Biochemist: How does a nanobody grip a helical surface where acidic and basic side chains mingle with greasy ones? Our target is the uncharacterized protein ECU10_0060/ECU11_2080i from Encephalitozoon cuniculi.

Target: MRYLELGCISKTNKLFQKLQDLNPLLNIEIEAYSCKSSRRQRGRFVEKPLGYLLSALELRFPDYDFCGESWGSFRRKTLAEVLNEMTYSISTTHKNSDDVKEFVGFLEVILHRSVSLGGCEIFSYENRMGPFEDCLWYFSFLFFNKKQRRVVMLNAFMSRS

Starting nanobody: QVQLQESGGGLVQPGGSLRLSCAASGFTFSDYAMYWVRQAPEKGLEWVSTIGYDGSNKYYKDSVKGRFTVSRDNAKNTLYLQMNSLKPEDAAQYYCARPNPDNPSVKGAPYRGQGTQVTVSS

Backbone model:
Amino acid sequence: MRYLELGCISKTNKLFQKLQDLNPLLNIEIEAYSCKSSRRQRGRFVEKPLGYLLSALELRFPDYDFCGESWGSFRRKTLAEVLNEMTYSISTTHKNSDDVKEFVGFLEVILHRSVSLGGCEIFSYENRMGPFEDCLWYFSFLFFNKKQRRVVMLNAFMSRS
Amino acid sequence: QVQLQESGGGLVQPGGSLRLSCAASGFTFSDYAMYWVRQAPEKGLEWVSTIGYDGSNKYYKDSVKGRFTVSRDNAKNTLYLQMNSLKPEDAAQYYCARPNPDNPSVKGAPYRGQGTQVTVSS
Repeated sequence: MRYLELGCISKTNKLFQKLQDLNPLLNIEIEAYSCKSSRRQRGRFVEKPLGYLLSALELRFPDYDFCGESWGSFRRKTLAEVLNEMTYSISTTHKNSDDVKEFVGFLEVILHRSVSLGGCEIFSYENRMGPFEDCLWYFSFLFFNKKQRRVVMLNAFMSRS
Repeated sequence: QVQLQESGGGLVQPGGSLRLSCAASGFTFSDYAMYWVRQAPEKGLEWVSTIGYDGSNKYYKDSVKGRFTVSRDNAKNTLYLQMNSLKPEDAAQYYCARPNPDNPSVKGAPYRGQGTQVTVSS
């Protein structure tokens, strides 16, 4: 499993940083990973796609241990659920609902350019004991496209003041 | 070359309806979310609606929600905006637009058609 540099993601992450400059507690990032590694994770046999999801988290958060994680730490999501949860949570800190809806609609554009959404299984990583432990709220969504052999990770979180 | 052509505008009375169409060519239409944006005289470009690449997800500006319906036909490369219960404040030049993934602001969307005029008589 290896970090995949996509030009659209690099430009988008820079634009997310500009949004963060206006609200420094809000963090949004997208990362892409190639799924060309073995079925093993840290010398353990792990089924696919769980092994790919855990490897993506390890690459993004190298200081955290995911060796005990299972499907119990993940929930399946639809794209509509992802976008609705993002809209609701961002709206708690941003008064202009039209701007939030516009922004979340743009997230769909970027995600589809980064991974073909029609072929994706979508997972939410839901564990409070990891890198998101101290956030007011967080989302870690993983988009797995088996045909493209790609995982795209969307992390969004609000730091505590 | 990306080409977008809006049609279906016109003059209506308050409370009337119009259906806008946008014919798209020069790109794989089904790979892109699409916007409807509008511009009133002496005002900036205003976001109205977004529809996802496959038509499943739809977003509306608060002032048009419940009155406007966005749709698409990917087999015909066509985007639609059904506008019901039209108000004088809806009068504007309406554009369909393809998002620019390098600039997340829809107000800077670079690929727009020539637009179609919607006029609501007072």

Structural biologist: The structures, and every verdict on binding, are computed rather than measured. Numbering is sequential along each chain. Each candidate makes replacements in the parent sequence, the best nanobody so far.

Biochemist: Binder Asp31 grazes target His112, Pro104 rests on target Leu15 and Phe106, and Lys107 has no steady partner. Can D31T+P104F+K107Y be regarded as beneficial?

Structural biologist: No, it is predicted to be detrimental. Phe104 additionally reaches target Leu19 and Phe103, but binder Asp102 loses its packing against target Lys11. No single replacement can be blamed.

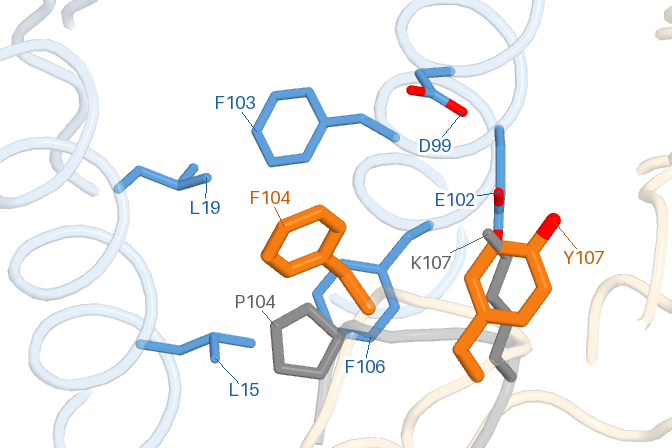
P104F+K107Y near target Leu15, Leu19, Phe103 and Phe106, with old side chains gray, new ones orange and target residues blue. Dashes in these pictures mark polar contacts in a single prediction; a bond that most other predictions lack is treated as absent in the text.

Biochemist: Binder Asp102 forms a salt bridge with target Lys11, while its CDR3 neighbours Gly108 and Pro110 make no lasting contact. How does D102N+G108D+P110K affect the favourability of binding?

Structural biologist: It is essentially unaffected in the prediction, so the parent sequence stays. Asn102 loses the bridge, while binder Tyr59 and Pro101 gain packing against target Lys101 and Arg113, respectively, possibly compensating.

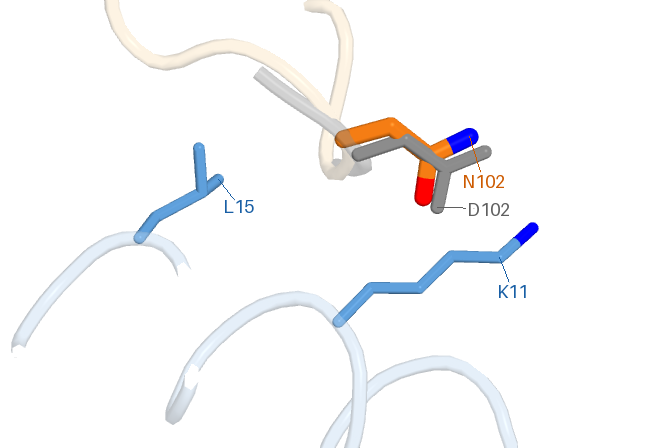
D102N beside target Lys11 and Leu15.

Biochemist: D31A trims the CDR1 aspartate that grazes target His112. Enhancing, neutral or detrimental?

Structural biologist: Detrimental to computed affinity. Ala31 still brushes that histidine, so the contacts offer no clear explanation.

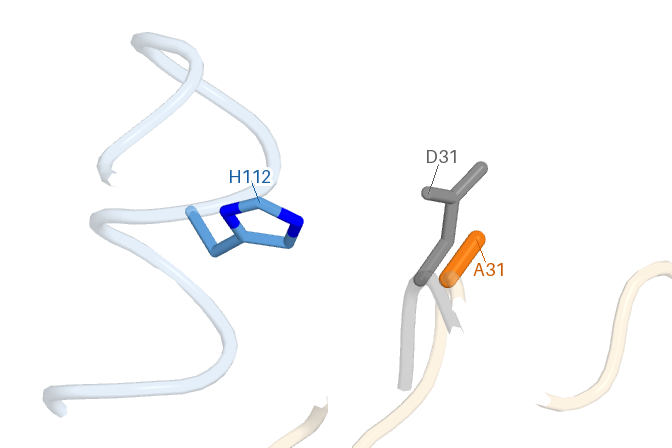
D31A beside target His112.

Biochemist: Would D102N alone, replacing the salt-bridge partner of target Lys11, help or hurt?

Structural biologist: It is predicted to hurt badly. Asn102 lies against the lysine but cannot pair with its charge. The charge probably matters here, and the accompanying replacements apparently offset its loss earlier.

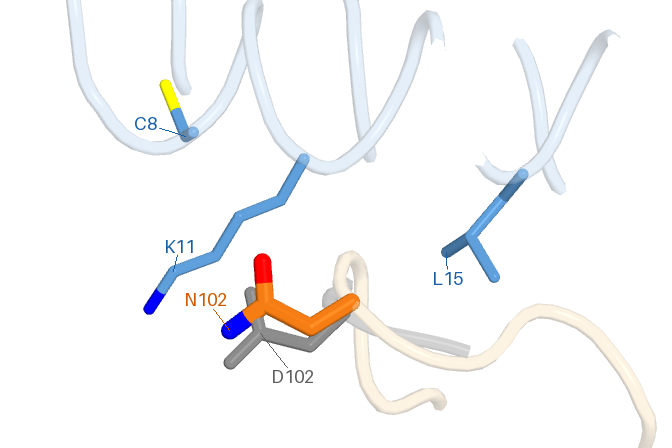
D102N with target Cys8, Lys11 and Leu15.

Biochemist: Binder Gly55 has no steady contact, Asp102 pairs with target Lys11, and Val106 meets target Glu102 through packing and a backbone hydrogen bond. Up, down or flat after G55S+D102N+V106I?

Structural biologist: Predicted binding is sharply down. Asn102 hydrogen-bonds to the lysine, Ile106 keeps only the packing, and binder Pro104 leaves target Leu15 and Phe106. The missing charge may contribute again.

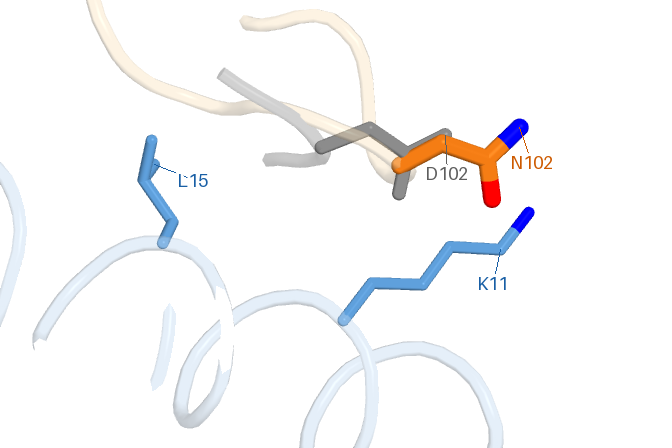
D102N near target Lys11 and Leu15.

Biochemist: In CDR3, Asn100 and Asn103 skim target Phe106, which Pro104 covers along with target Leu15. Is N100G+N103P+P104Q beneficial?

Structural biologist: No, it is predicted to be highly detrimental, with no reliable bound arrangement. Adding glycine and moving a proline may reshape the loop.

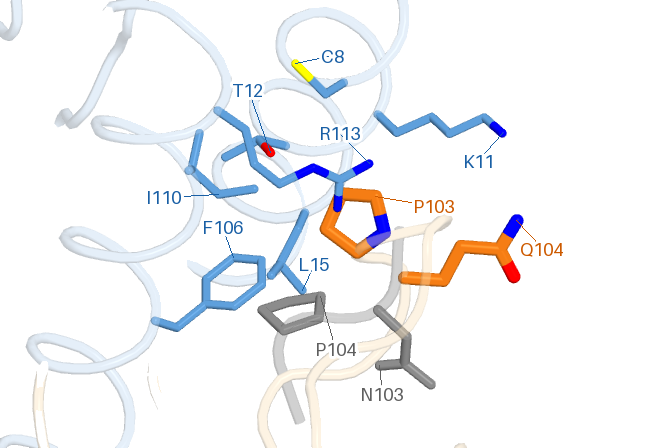
N103P+P104Q with target Lys11, Leu15 and Phe106.

Biochemist: Tyr53 in CDR2 lies against target His112 and Leu117, and makes backbone-mediated hydrogen bonds with target Glu108 and Gly118. What does Y53R do to the favourability of binding?

Structural biologist: It falls steeply in the model, leaving no trustworthy placement. A flexible cation may be a poor substitute for the ring's packing.

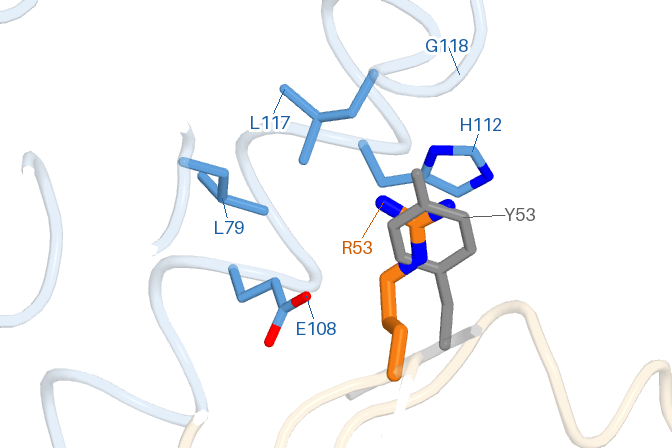
Y53R with target Glu108, His112, Leu117 and Gly118.

Biochemist: Binder Tyr32 and Gly52 lightly touch target Arg113 and Glu108, respectively, and Val106 holds target Glu102. How would you classify Y32W+G52N+V106K?

Structural biologist: Strongly detrimental, by prediction. The complex is too uncertain to interpret, though larger side chains could crowd the interface.

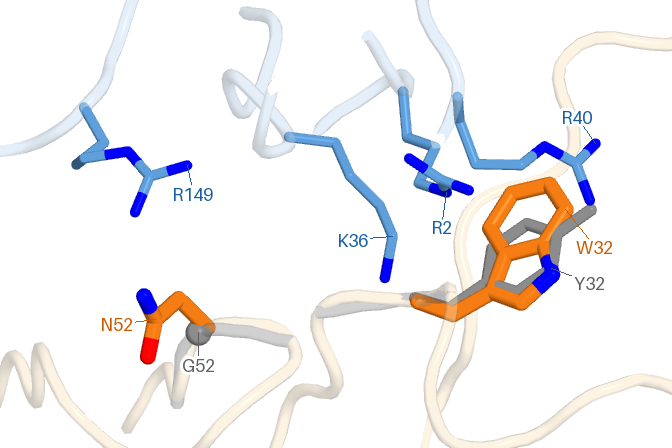
Y32W+G52N with target Arg2, Lys36, Arg40 and Arg149, the old binder overlaid on the new pose.

Biochemist: Binder Pro99, Asp102 and Val106 engage target Val109, Lys11 and Glu102, respectively. Would P99I+D102N+V106I help or hurt?

Structural biologist: Hurt, severely, with no credible docking predicted. D102N is costly by itself, so the isoleucines' share is unclear.

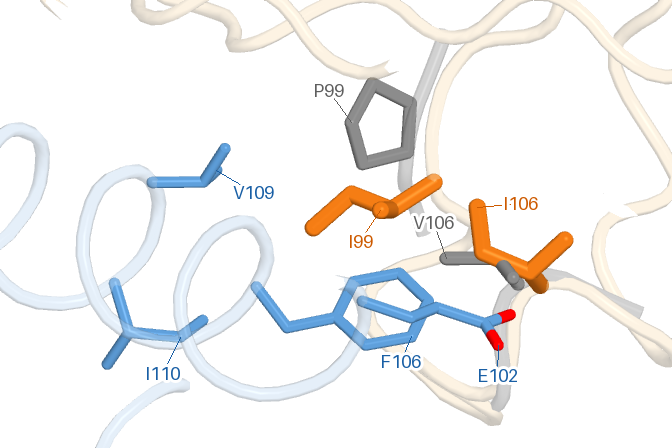
P99I+V106I with target Glu102, Phe106, Val109 and Ile110.

Biochemist: Binder Tyr53 leans on target His112 and Leu117, Asn57 hydrogen-bonds to target Glu108, and Pro101 just reaches target Phe106 and Ile110. Up, down or flat after Y53L+N57Y+P101S?

Structural biologist: Predicted binding is up, and this becomes the parent sequence. Leu53 keeps the backbone bond to target Glu108 and packs against it and His112. Tyr57 also bonds to that glutamate while reaching target Leu83, and binder Asp31 gains a hydrogen bond to target His112. Ser101 makes only glancing contacts, so better CDR2 packing is plausible, though no replacement is isolated.

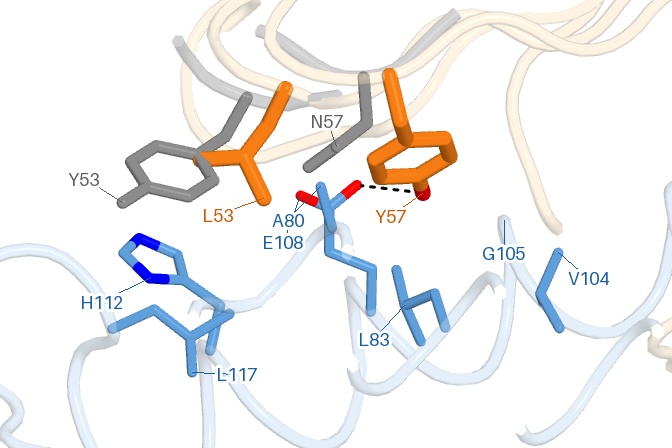
Y53L+N57Y with target Leu83, Glu108 and His112.

Biochemist: Binder Asp31 now bonds to target His112, while Asp102 merely skims target Lys11, and Ser105 target Glu102. Is D31Q+D102Y+S105G beneficial?

Structural biologist: No, the prediction is far worse and gives no dependable pose. Losing the histidine bond or loosening CDR3 might contribute.

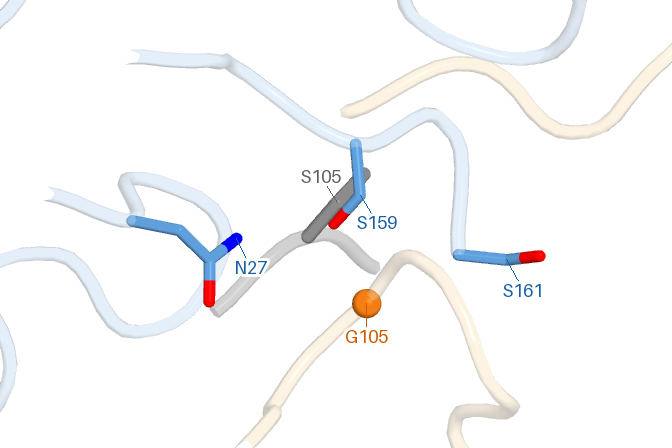
S105G with target Asn27, Ser159 and Ser161, the old binder overlaid on the new pose.

Biochemist: Binder Pro104 sits on target Leu15, Phe103 and Phe106. How does P104Y affect the favourability of binding?

Structural biologist: It is about unchanged in the model, so proline stays. Tyr104 trades target Leu15 for Leu19 and keeps both phenylalanines. Extra bulk seems to buy nothing here.

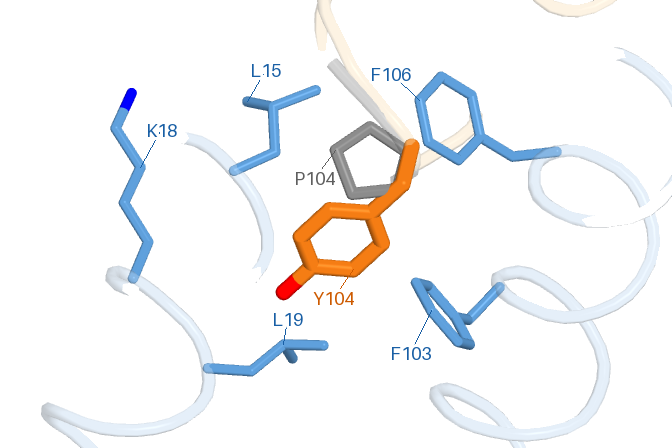
P104Y with target Leu15, Leu19, Phe103 and Phe106.

Biochemist: Binder Leu53 nestles against target Glu108 and His112. Is L53R enhancing, neutral or detrimental?

Structural biologist: Detrimental to predicted affinity, although Arg53 adds a salt bridge to the glutamate and a hydrogen bond to the histidine. Binder Asp31 loses that histidine, and binder Tyr32 loses target Val109. Arginine may compete with CDR1, and stripping water from its charge is costly.

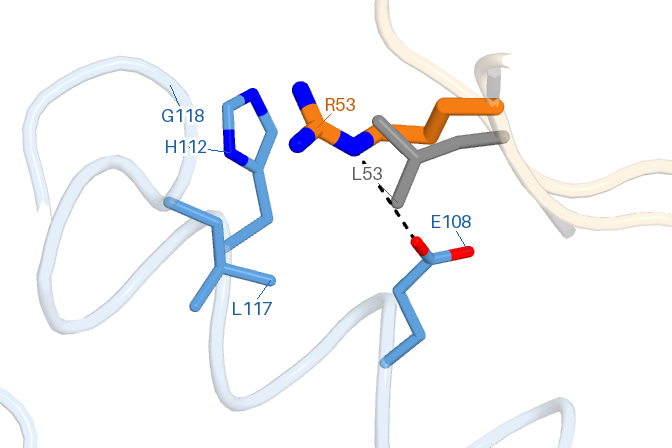
L53R with target Glu108 and His112.

Biochemist: Binder Ser101 only brushes target Leu15, Phe106 and Arg113. Would S101L help or hurt?

Structural biologist: It is predicted to help, and is carried forward. Leu101 packs against target Phe106, Val109, Ile110 and Arg113. It probably covers a largely hydrophobic patch that serine and proline scarcely reach.

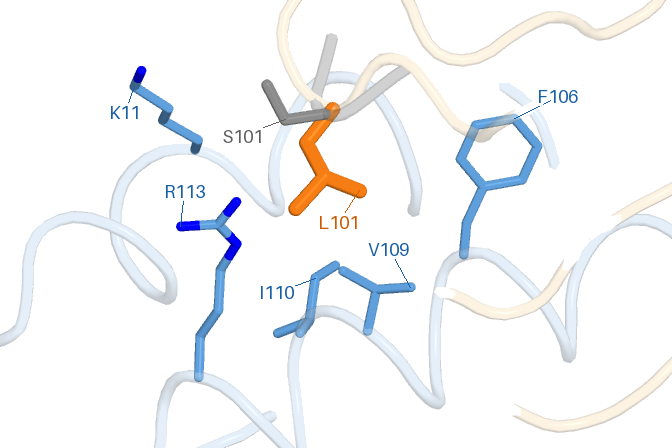
S101L with target Phe106, Val109, Ile110 and Arg113.

Biochemist: Binder Tyr59 hydrogen-bonds to target Leu83 and Asn84 and contacts target Lys101 and Val104. Binder Val106 and Lys107 now hardly touch target Glu102. Up, down or flat after Y59Q+V106R+K107N?

Structural biologist: Up, by computation, giving a new parent sequence. Gln59 retains target Asn84 and Lys101, Arg106 forms salt bridges with target Asp99 and Glu102, and Asn107 has no stable partner. Binder Tyr57 switches its hydrogen bond from target Glu108 to Thr87. Charge pairing is a likely contributor, but the replacements come together.

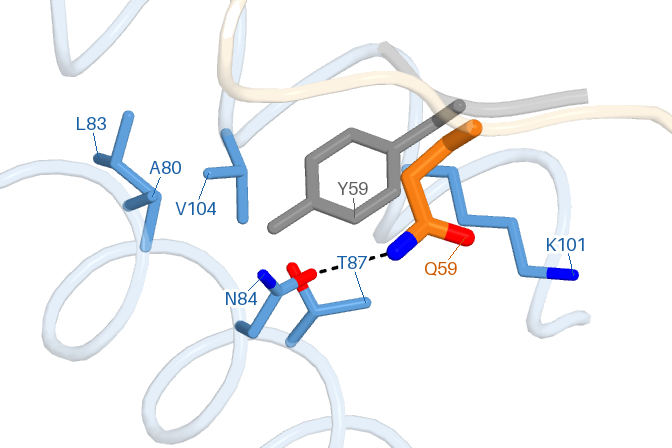
Y59Q with target Asn84, Thr87, Lys101 and Val104.

Biochemist: L53Y restores tyrosine where leucine contacts target Glu108 and His112. Is that beneficial?

Structural biologist: No, it is predicted to be very damaging, and no convincing complex emerges. Tyrosine fits in the starting design, so the altered surroundings may no longer accommodate it.

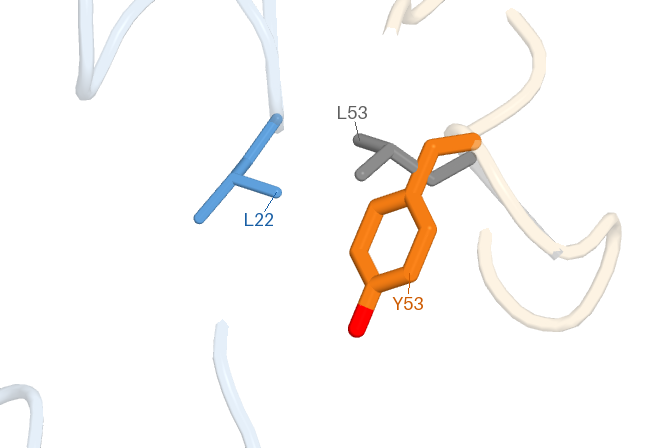
L53Y with target Leu22, the old binder overlaid on the new pose.

Biochemist: Binder Asn100 only grazes target Phe106. How does N100G affect the favourability of binding?

Structural biologist: It drops greatly in the prediction, and the pose becomes uncertain. So slight a contact cannot explain that. Glycine may leave CDR3 too flexible.

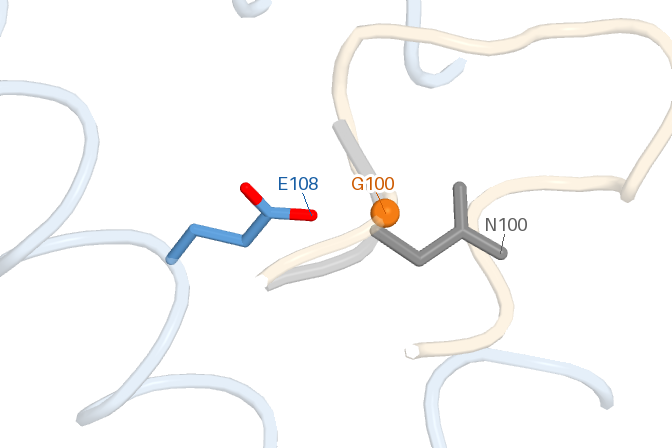
N100G with target Glu108, the old binder overlaid on the new pose.

Biochemist: Which candidate is best overall?

Structural biologist: The one carrying Y53L+N57Y+Y59Q+P101L+V106R+K107N. It is predicted to bind far better than the start, with a confidently modelled interface.

Final nanobody: QVQLQESGGGLVQPGGSLRLSCAASGFTFSDYAMYWVRQAPEKGLEWVSTIGLDGSYKQYKDSVKGRFTVSRDNAKNTLYLQMNSLKPEDAAQYYCARPNLDNPSRNGAPYRGQGTQVTVSS

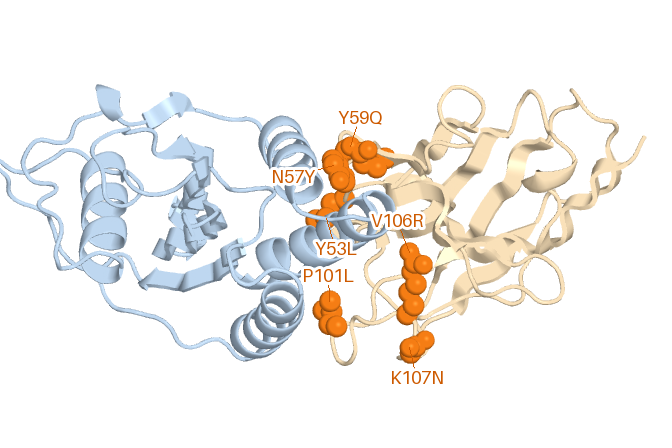
The final complex, target pale blue and binder pale orange, with side chains that differ from the start as orange spheres.

Biochemist: What does this target want from a binder?

Structural biologist: The predictions favour hydrophobic packing flanked by matched charges. Binder Leu101, the one individually isolated gain, and Pro104 cover the patch around target Phe106. In CDR2, Leu53 packs by target Glu108 and His112, while Tyr57 and Gln59 offer hydrogen bonds to target Thr87 and Asn84. Binder Asp31 and Asp102 suit target His112 and Lys11, and binder Arg106 suits target Asp99 and Glu102. The framework contributes too, with Trp47, Lys61 and Asp62 engaging the region of target Asp98 and Lys101.

In the binder, the predictions disfavour arginine at 53, restoring tyrosine there in the final design, glycine at 100, alanine at 31, and neutralizing Asp102 alone. Aromatic rings at 104 show no advantage, a reminder that new contacts need not improve predicted binding.